# Substitutions in an antibody Fv against a Pseudonocardia repressor-domain protein

The target was an iron dependent repressor metal binding and dimerisation domain-containing protein from Pseudonocardia.

Target sequence: MSAVHTAVPTAGHLACRYLLVELFLVRVLDLTSQEARAEADALQHAVSERVLDRIDTLLGRPERDVRGEAIPRPEARWP

Starting Fv, numbered sequentially along each chain: VH: QITLKESGPTLVKPTQTLTLTCTVSGFSLLRRSVHWIRQPPGKALEWLGVIKINGSTSYNAAFMSRLTITKDNSKNQVVLTMNNMDPVDTATYYCARKINPLEKIAYWGQGTLVTVSS VL: DIQMTQSPSSLSASVGDRVTITCKASQDVGIDLAWYQQKPGKAPKLLIYDASNRATGVPDRFSGSGYGTDFTFTISSLQPEDIATYFCQQDYTSPWTFGQGTKLEIK

Predicted structure:
Amino acid sequence: MSAVHTAVPTAGHLACRYLLVELFLVRVLDLTSQEARAEADALQHAVSERVLDRIDTLLGRPERDVRGEAIPRPEARWP
Amino acid sequence: QITLKESGPTLVKPTQTLTLTCTVSGFSLLRRSVHWIRQPPGKALEWLGVIKINGSTSYNAAFMSRLTITKDNSKNQVVLTMNNMDPVDTATYYCARKINPLEKIAYWGQGTLVTVSS
Amino acid sequence: DIQMTQSPSSLSASVGDRVTITCKASQDVGIDLAWYQQKPGKAPKLLIYDASNRATGVPDRFSGSGYGTDFTFTISSLQPEDIATYFCQQDYTSPWTFGQGTKLEIK
Repeated sequence: MSAVHTAVPTAGHLACRYLLVELFLVRVLDLTSQEARAEADALQHAVSERVLDRIDTLLGRPERDVRGEAIPRPEARWP
Repeated sequence: QITLKESGPTLVKPTQTLTLTCTVSGFSLLRRSVHWIRQPPGKALEWLGVIKINGSTSYNAAFMSRLTITKDNSKNQVVLTMNNMDPVDTATYYCARKINPLEKIAYWGQGTLVTVSS
Repeated sequence: DIQMTQSPSSLSASVGDRVTITCKASQDVGIDLAWYQQKPGKAPKLLIYDASNRATGVPDRFSGSGYGTDFTFTISSLQPEDIATYFCQQDYTSPWTFGQGTKLEIK
């Protein structure tokens, strides 16, 4: 499997974390979008990669965020 | 199959207390919040309040002084209590869930008409 | 509270016509806007969620668009069974708020 590094991989990684936590708060914990935005901002840096991976898996590896926009994914390094 | 159904009296006298029960099936009150909404005849829907997964509540400020929502998770029941009813409170009362995009369908009860008159 | 202003309040159209209804939110609600159909004596039926996505089983003549504060609902070719009241709802924040509705009639 080949991958291409993005021009701003740090930004994609941070956006992915925030968006997955936000989506979890809305779909699993039944928060409104307004509530989830505030909570995700607070939680995004505290959630470990392990927990985030479990959240991602629970949500079905979603392609779109709470707003219907694509969730940027960190690309795997190509061989 | 997910259902919500409202039950309770259809006629209430002014100043009396209304008690309505929403009985849910096909999902757990431990995993989804339940909302109460009403619709006066010929008018827009009005959100009354919500009881959340953990049992905490949030109410519309216009009604909060006389509104209480409780639930019994094991009985799959959510109860609306509204004090000091007035003829302007005549409406169809619904229980409903927040829209979840994964389900792509909205879950509302069929509604129950409550008439407030002497 | 976020006010939802819907227009027109009533609309008369012929079978086959394109019908457009608008909804304006007093504050930014992102895409957290739904469109419902309601027939007399019935509970609301969800047609559009997240501003533009059709709910399960909804015919493709129904569509929605918009973001933030300005939203549009369209019926591309009106059918006789579409006689109903249509209204928007935001669920971005509590309290949920609803448009006053547009009563659609066939002339």

All structures and binding changes described here were computational predictions, not measurements.

## Step 1. Heavy N100E

Heavy Asn100, in CDR-H3, made a hydrogen bond to the backbone of target Arg27 and was replaced by glutamate. The variant ranked worse, so the starting design remained the template for the next step.

The new complex could not be placed reliably. An asparagine amide can donate a hydrogen bond to a backbone carbonyl whereas a carboxylate cannot, which may account for the loss.

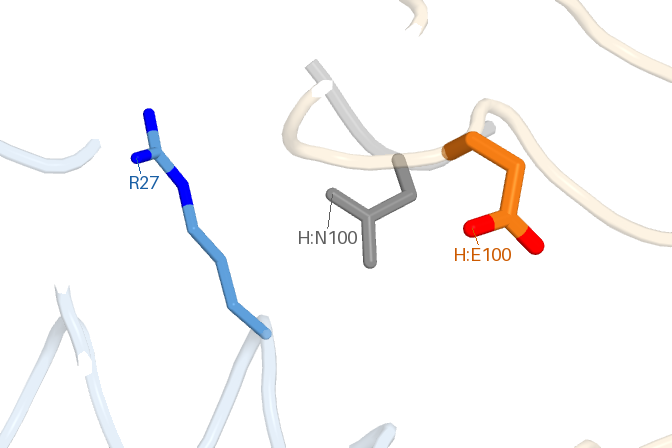
Heavy N100E overlaid on the template's pose near target Arg27, with the old side chain gray, the new one orange and the target blue. The close-ups each come from a single predicted structure, whose polar contacts are dashed; the text follows the consensus of the predictions, so the two can differ.

## Step 2. Light Y92R

Light Tyr92, in CDR-L3, lay against target Ser33 and Gln34, with backbone hydrogen bonds to both and to target Thr32. With arginine in its place, predicted affinity fell, and the template was kept.

The variant's binding geometry was uncertain. A flexible, charged side chain may have been a poor replacement for a flat ring resting on the start of a target helix.

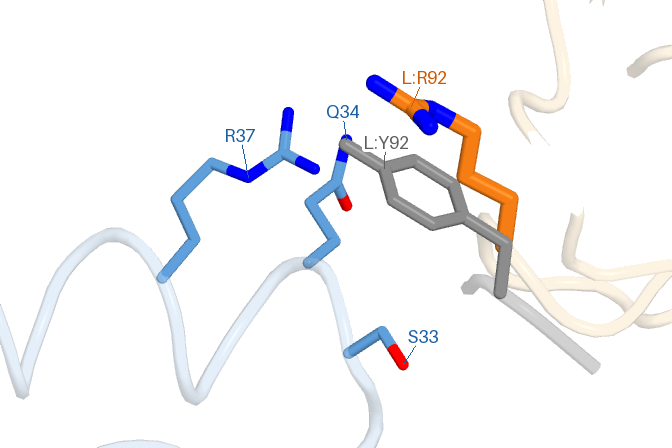
Light Y92R overlaid on the template's pose, with target Ser33, Gln34 and Arg37.

## Step 3. Light G30E

Glutamate replaced light Gly30, a CDR-L1 residue with no consistent target contact. The modelled interface improved, and the variant became the template.

Light Glu30 formed a salt bridge with target Arg37 and rested against target Arg67. Elsewhere, heavy Lys98 lost its close packing with target Asp30. The gain probably came from bringing an acid within reach of two arginines, where glycine had offered no side chain.

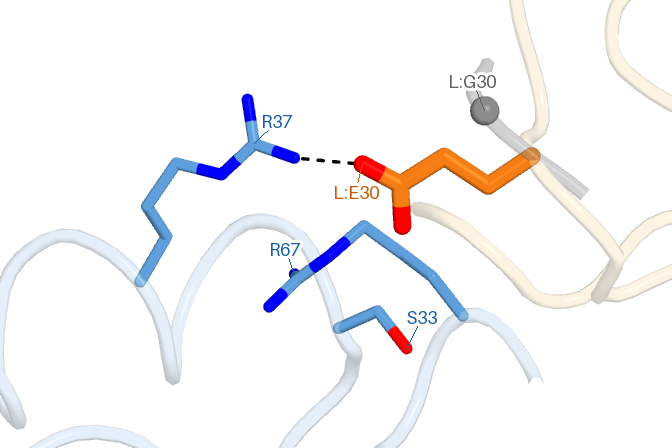
Light G30E with target Ser33, Arg37 and Arg67.

## Step 4. Light S94N

Light Ser94, in CDR-L3, only grazed target Thr32. Its substitution by asparagine was predicted to be advantageous and was carried forward.

Light Asn94 brushed both Thr32 and Glu35 of the target. The longer amide may have fitted this polar edge more closely, although such faint contacts did not establish a cause.

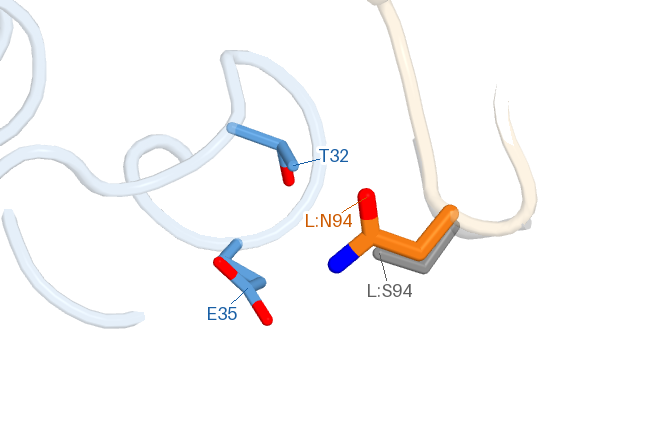
Light S94N with target Thr32 and Glu35.

## Step 5. Light D32H

Light Asp32, in CDR-L1, was hydrogen-bonded to target Ser33. When it was changed to histidine, the design ranked worse, and aspartate stayed.

Histidine kept a hydrogen bond to that serine and added packing against it, so the contacts alone did not explain the result. The smaller, negatively charged residue possibly suited a loop facing target Arg37 and Arg67 better.

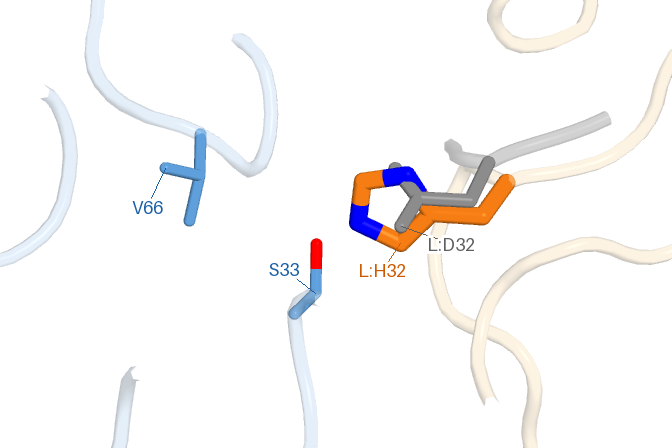
Light D32H with target Ser33 and Val66.

## Step 6. Heavy I53T

Heavy Ile53, in CDR-H2, leaned on target Leu29 and was exchanged for threonine. The substitution was predicted to be tolerated, ranking about level with the template, and was not adopted.

The smaller, more polar threonine made no lasting contact with the target. This suggested that the hydrophobic contact with the leucine contributed little.

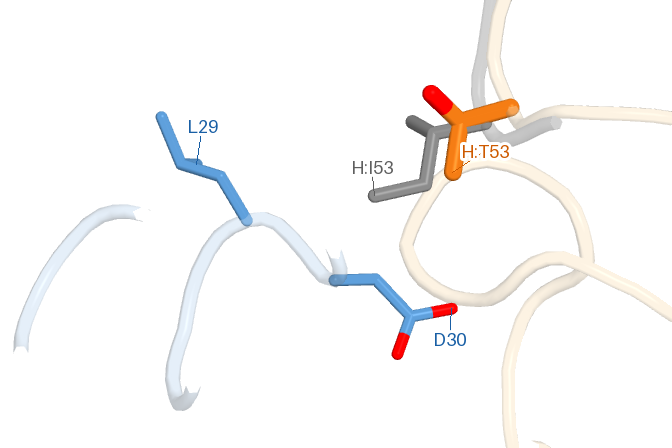
Heavy I53T with target Leu29 and Asp30.

## Step 7. Heavy K98N

Heavy Lys98, in CDR-H3, made glancing contacts with target Val26, Asp30, Leu31 and Thr32. On its replacement by asparagine, predicted affinity fell sharply. The template kept lysine.

Asparagine held no stable contact with the target. The lysine's length, and its positive charge near target Asp30, probably mattered more than its faint contacts suggested.

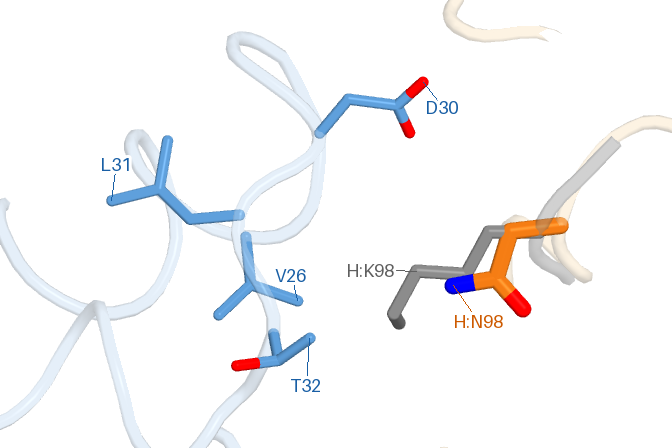
Heavy K98N with target Val26, Asp30, Leu31 and Thr32.

## Step 8. Light Y92S

In the current template, light Tyr92 lay against target Ser33 and Gln34, shared a main-chain hydrogen bond with the latter, and hydrogen-bonded to target Arg37. Serine at this position was predicted to be severely damaging and was discarded.

Backbone hydrogen bonds to target Thr32 and Gln34 were present in the variant, but the packing and the bond to target Arg37 were gone. Together with light Y92R, this implied that the tyrosine side chain supplied something backbone bonding could not replace.

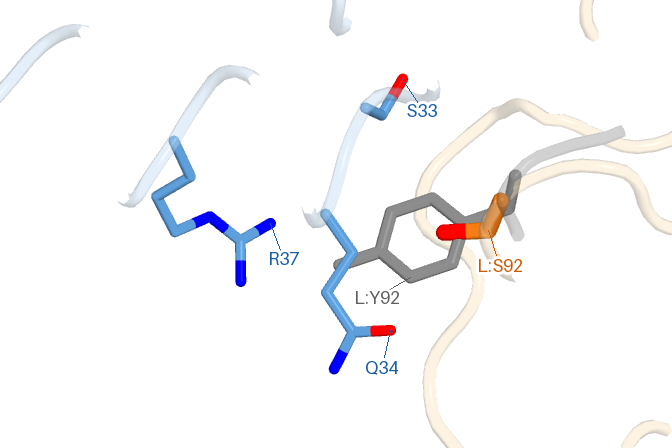
Light Y92S with target Ser33, Gln34 and Arg37.

## Step 9. Heavy P101E

Heavy Pro101, in CDR-H3, just reached target Arg27. Changing it to glutamate left predicted affinity about the same, and proline stayed in the template.

The glutamate lay along that arginine and formed a salt bridge with it. The new attraction may have been offset by the cost of desolvating the charges or of losing proline's restraint on the loop.

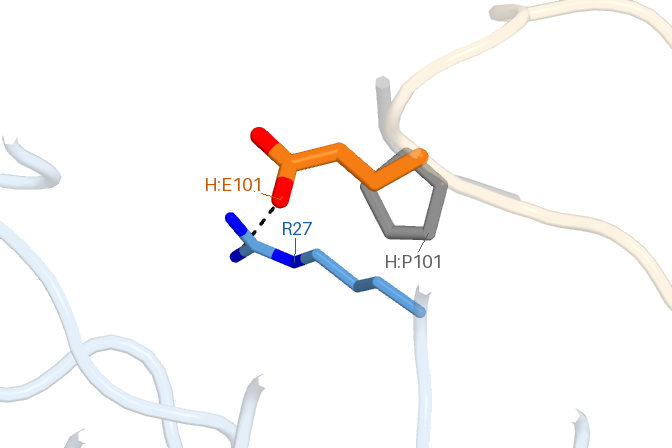
Heavy P101E with target Arg27.

## Step 10. Heavy L102E

Heavy Leu102, the next residue in CDR-H3, rested against target Arg27 and was replaced by glutamate. Predicted affinity rose, and the substitution joined light G30E and S94N in the template.

Heavy Glu102 made only marginal contact with target Arg27 and Leu59, so no distinct bond accounted for the gain. General electrostatic attraction to the arginine was a plausible cause.

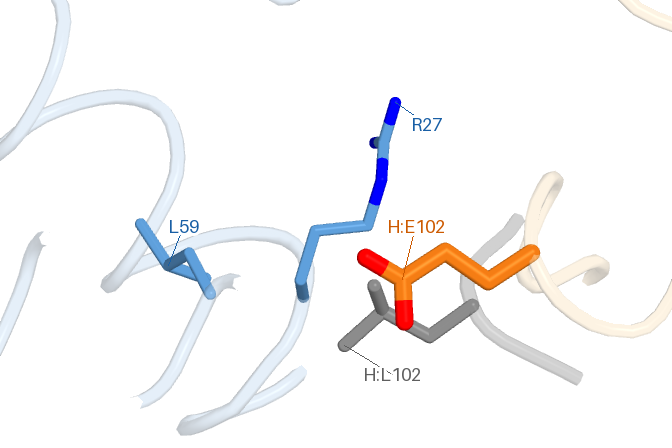
Heavy L102E with target Arg27 and Leu59.

## Step 11. Light I31M

Methionine replaced light Ile31, a CDR-L1 residue that sat against target Arg67. The modelled interface deteriorated, and isoleucine was retained.

Methionine touched both Arg67 and Gly68 of the target, but the wider reach brought no advantage. The compact, branched isoleucine may have fitted this target loop at a lower cost in side-chain freedom.

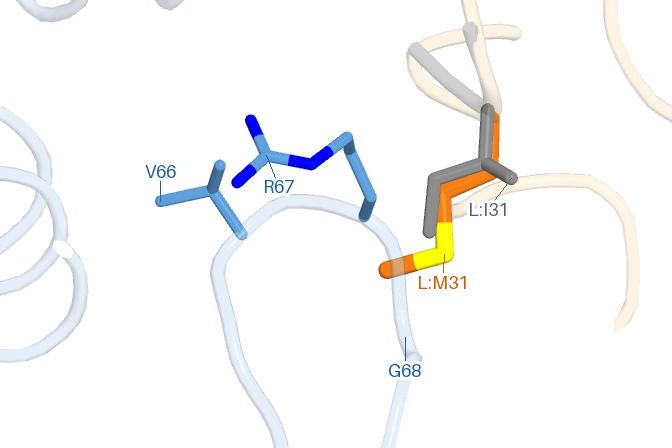
Light I31M with target Val66, Arg67 and Gly68.

## Step 12. Heavy E102D

Heavy Glu102, at the fringe of target Arg27 and Leu59, was shortened to aspartate. The change was predicted to be harmless but offered no clear gain, so glutamate remained.

Aspartate formed a salt bridge with target Arg27. The similar standing of the two acids suggested that negative charge mattered more here than length or a particular pairing geometry.

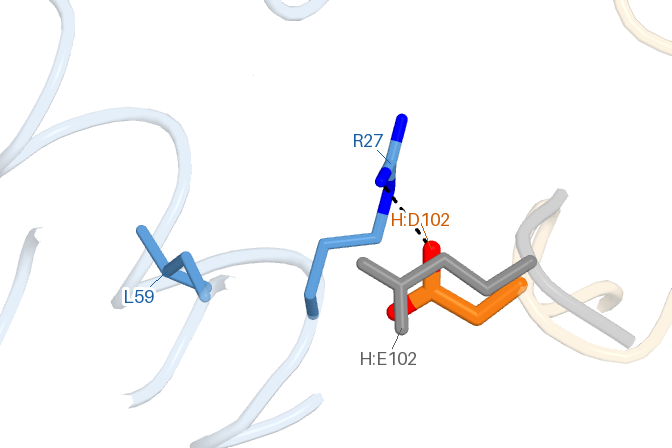
Heavy E102D with target Arg27 and Leu59.

## Step 13. Heavy K98Q

Heavy Lys98, still skimming target Val26, Asp30, Leu31 and Thr32, was changed to glutamine. This variant ranked worse and was set aside.

Glutamine kept faint contact with all of these except the valine, while heavy Glu102 gained packing and a salt bridge with target Arg27. The penalty was milder than with asparagine, consistent with glutamine preserving some of lysine's reach while lacking its charge.

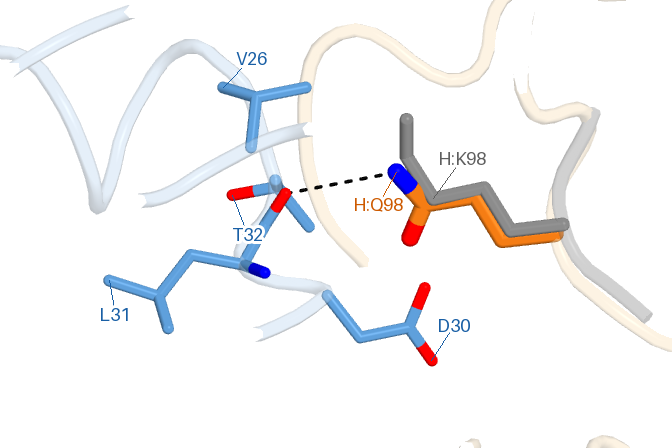
Heavy K98Q with target Val26, Asp30, Leu31 and Thr32.

## Step 14. Light I31D

Light Ile31, lying against target Arg67, was next exchanged for aspartate. The substitution was predicted to be very harmful, and the template was unchanged.

Aspartate still contacted the arginine but formed no salt bridge, and heavy Glu102 gained packing with target Arg27. These contacts did not explain so large a loss. Taken with light I31M, the result suggested a need for both hydrophobicity and isoleucine's shape. An acid between light Glu30 and Asp32 may also have crowded like charges.

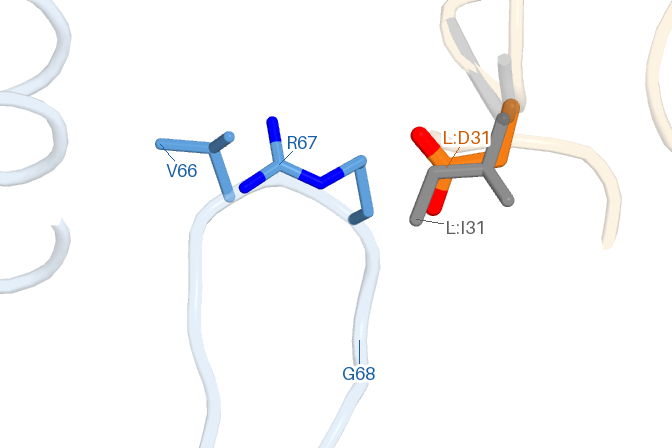
Light I31D with target Val66, Arg67 and Gly68.

## Step 15. Light N94S

Light Asn94, now in slight contact with target Thr32 alone, was returned to serine. Predicted affinity fell, so asparagine was kept.

Serine grazed the same threonine, and heavy Glu102 gained a salt bridge with target Arg27. The preference for asparagine agreed with step 4, although the contacts again gave no clear reason.

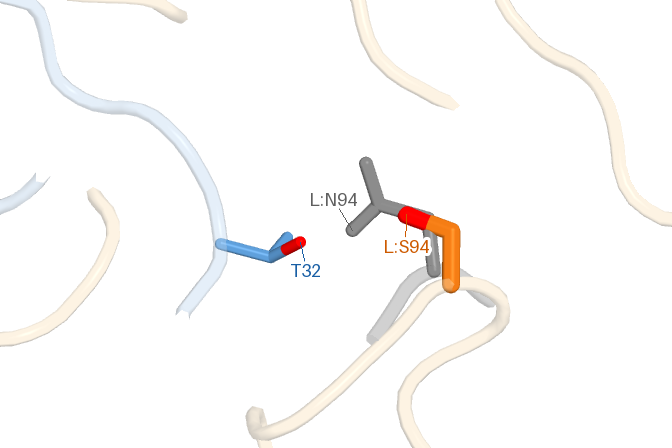
Light N94S with target Thr32.

## Step 16. Heavy P101D

Heavy Pro101, which in this template pressed against target Arg27, was replaced by aspartate. The modelled interface deteriorated markedly, and proline stayed.

Aspartate kept the packing and added a salt bridge to the arginine. Hydrogen bonds also appeared between heavy Lys98 and the backbone of target Leu31, and between the backbone of light Tyr92 and target Thr32. However, heavy Ser33 lost a hydrogen bond to target Asp30, and heavy Asn100 lost its bond to the backbone of target Arg27.

The interface seemed to have shifted at the expense of more valuable bonds. Glutamate had been tolerated here before heavy Glu102 was introduced, so either aspartate's shorter reach or the neighbouring acid could have made the difference.

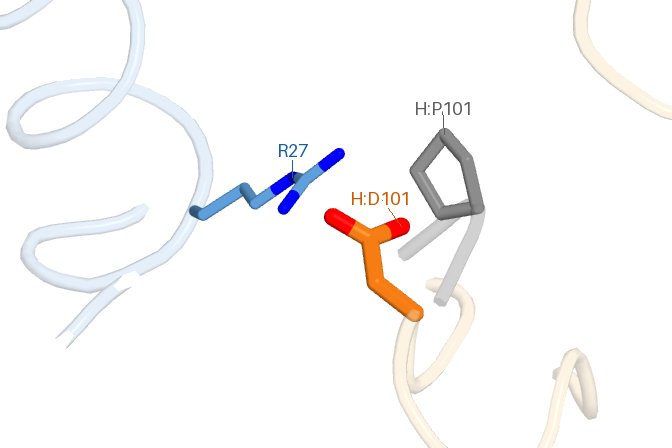
Heavy P101D with target Arg27.

## Step 17. Heavy K98L

Leucine replaced heavy Lys98, which loosely bordered target Val26, Asp30, Leu31 and Thr32. The design ranked far worse and was not retained.

No dependable binding geometry emerged. Since two amides and a hydrophobic residue had all fallen short, the position probably called for a long side chain with a positive tip.

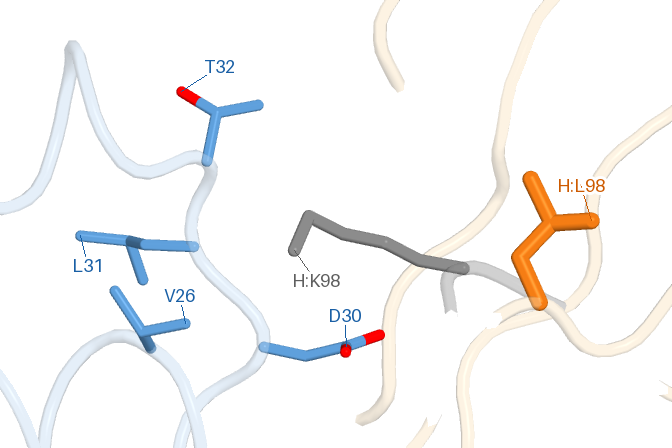
Heavy K98L overlaid on the template's pose, with target Val26, Asp30, Leu31 and Thr32.

## The resulting design

The best design was the template established in step 10, carrying light G30E, light S94N and heavy L102E. It ranked far better than the starting Fv, and its interface was predicted with moderate confidence.

Final Fv: VH: QITLKESGPTLVKPTQTLTLTCTVSGFSLLRRSVHWIRQPPGKALEWLGVIKINGSTSYNAAFMSRLTITKDNSKNQVVLTMNNMDPVDTATYYCARKINPEEKIAYWGQGTLVTVSS VL: DIQMTQSPSSLSASVGDRVTITCKASQDVEIDLAWYQQKPGKAPKLLIYDASNRATGVPDRFSGSGYGTDFTFTISSLQPEDIATYFCQQDYTNPWTFGQGTKLEIK

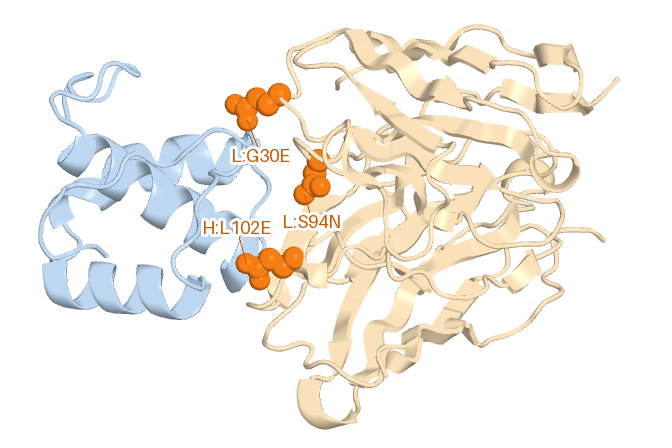
The whole final complex, with the target pale blue, the binder pale orange and the side chains that differ from the start as orange spheres.

## What the predictions favored

On the light chain, the predictions favored tyrosine at position 92, lying against target Ser33 and Gln34 and bonded to their backbone. Light Asp32 and Thr93 added hydrogen bonds to the same pair. Light Glu30 bridged target Arg37 and Arg67 in the final model, while the branched, hydrophobic light Ile31 rested on the latter. Asparagine was preferred to serine at light 94, for reasons that remained unclear.

On the heavy chain, they favored lysine at position 98 near target Asp30, asparagine at 100 for the backbone of target Arg27, and either acid at 102 near that arginine's charge. Heavy 101 accepted proline or, in the one setting tested, glutamate, and heavy 53 tolerated threonine. Heavy Ser33 bonded to target Asp30 and heavy Lys52 paired with target Glu35, but these two, like light Thr93, were never varied.

The changes to avoid, by these predictions, were neutral residues at heavy 98, glutamate at heavy 100, histidine at light 32, and loss of light Tyr92 or Ile31. Nearness to a target arginine was not reason enough to add an acid: glutamate raised predicted affinity at light 30 and heavy 102, whereas aspartate at the adjacent light 31 or heavy 101 then lowered it sharply.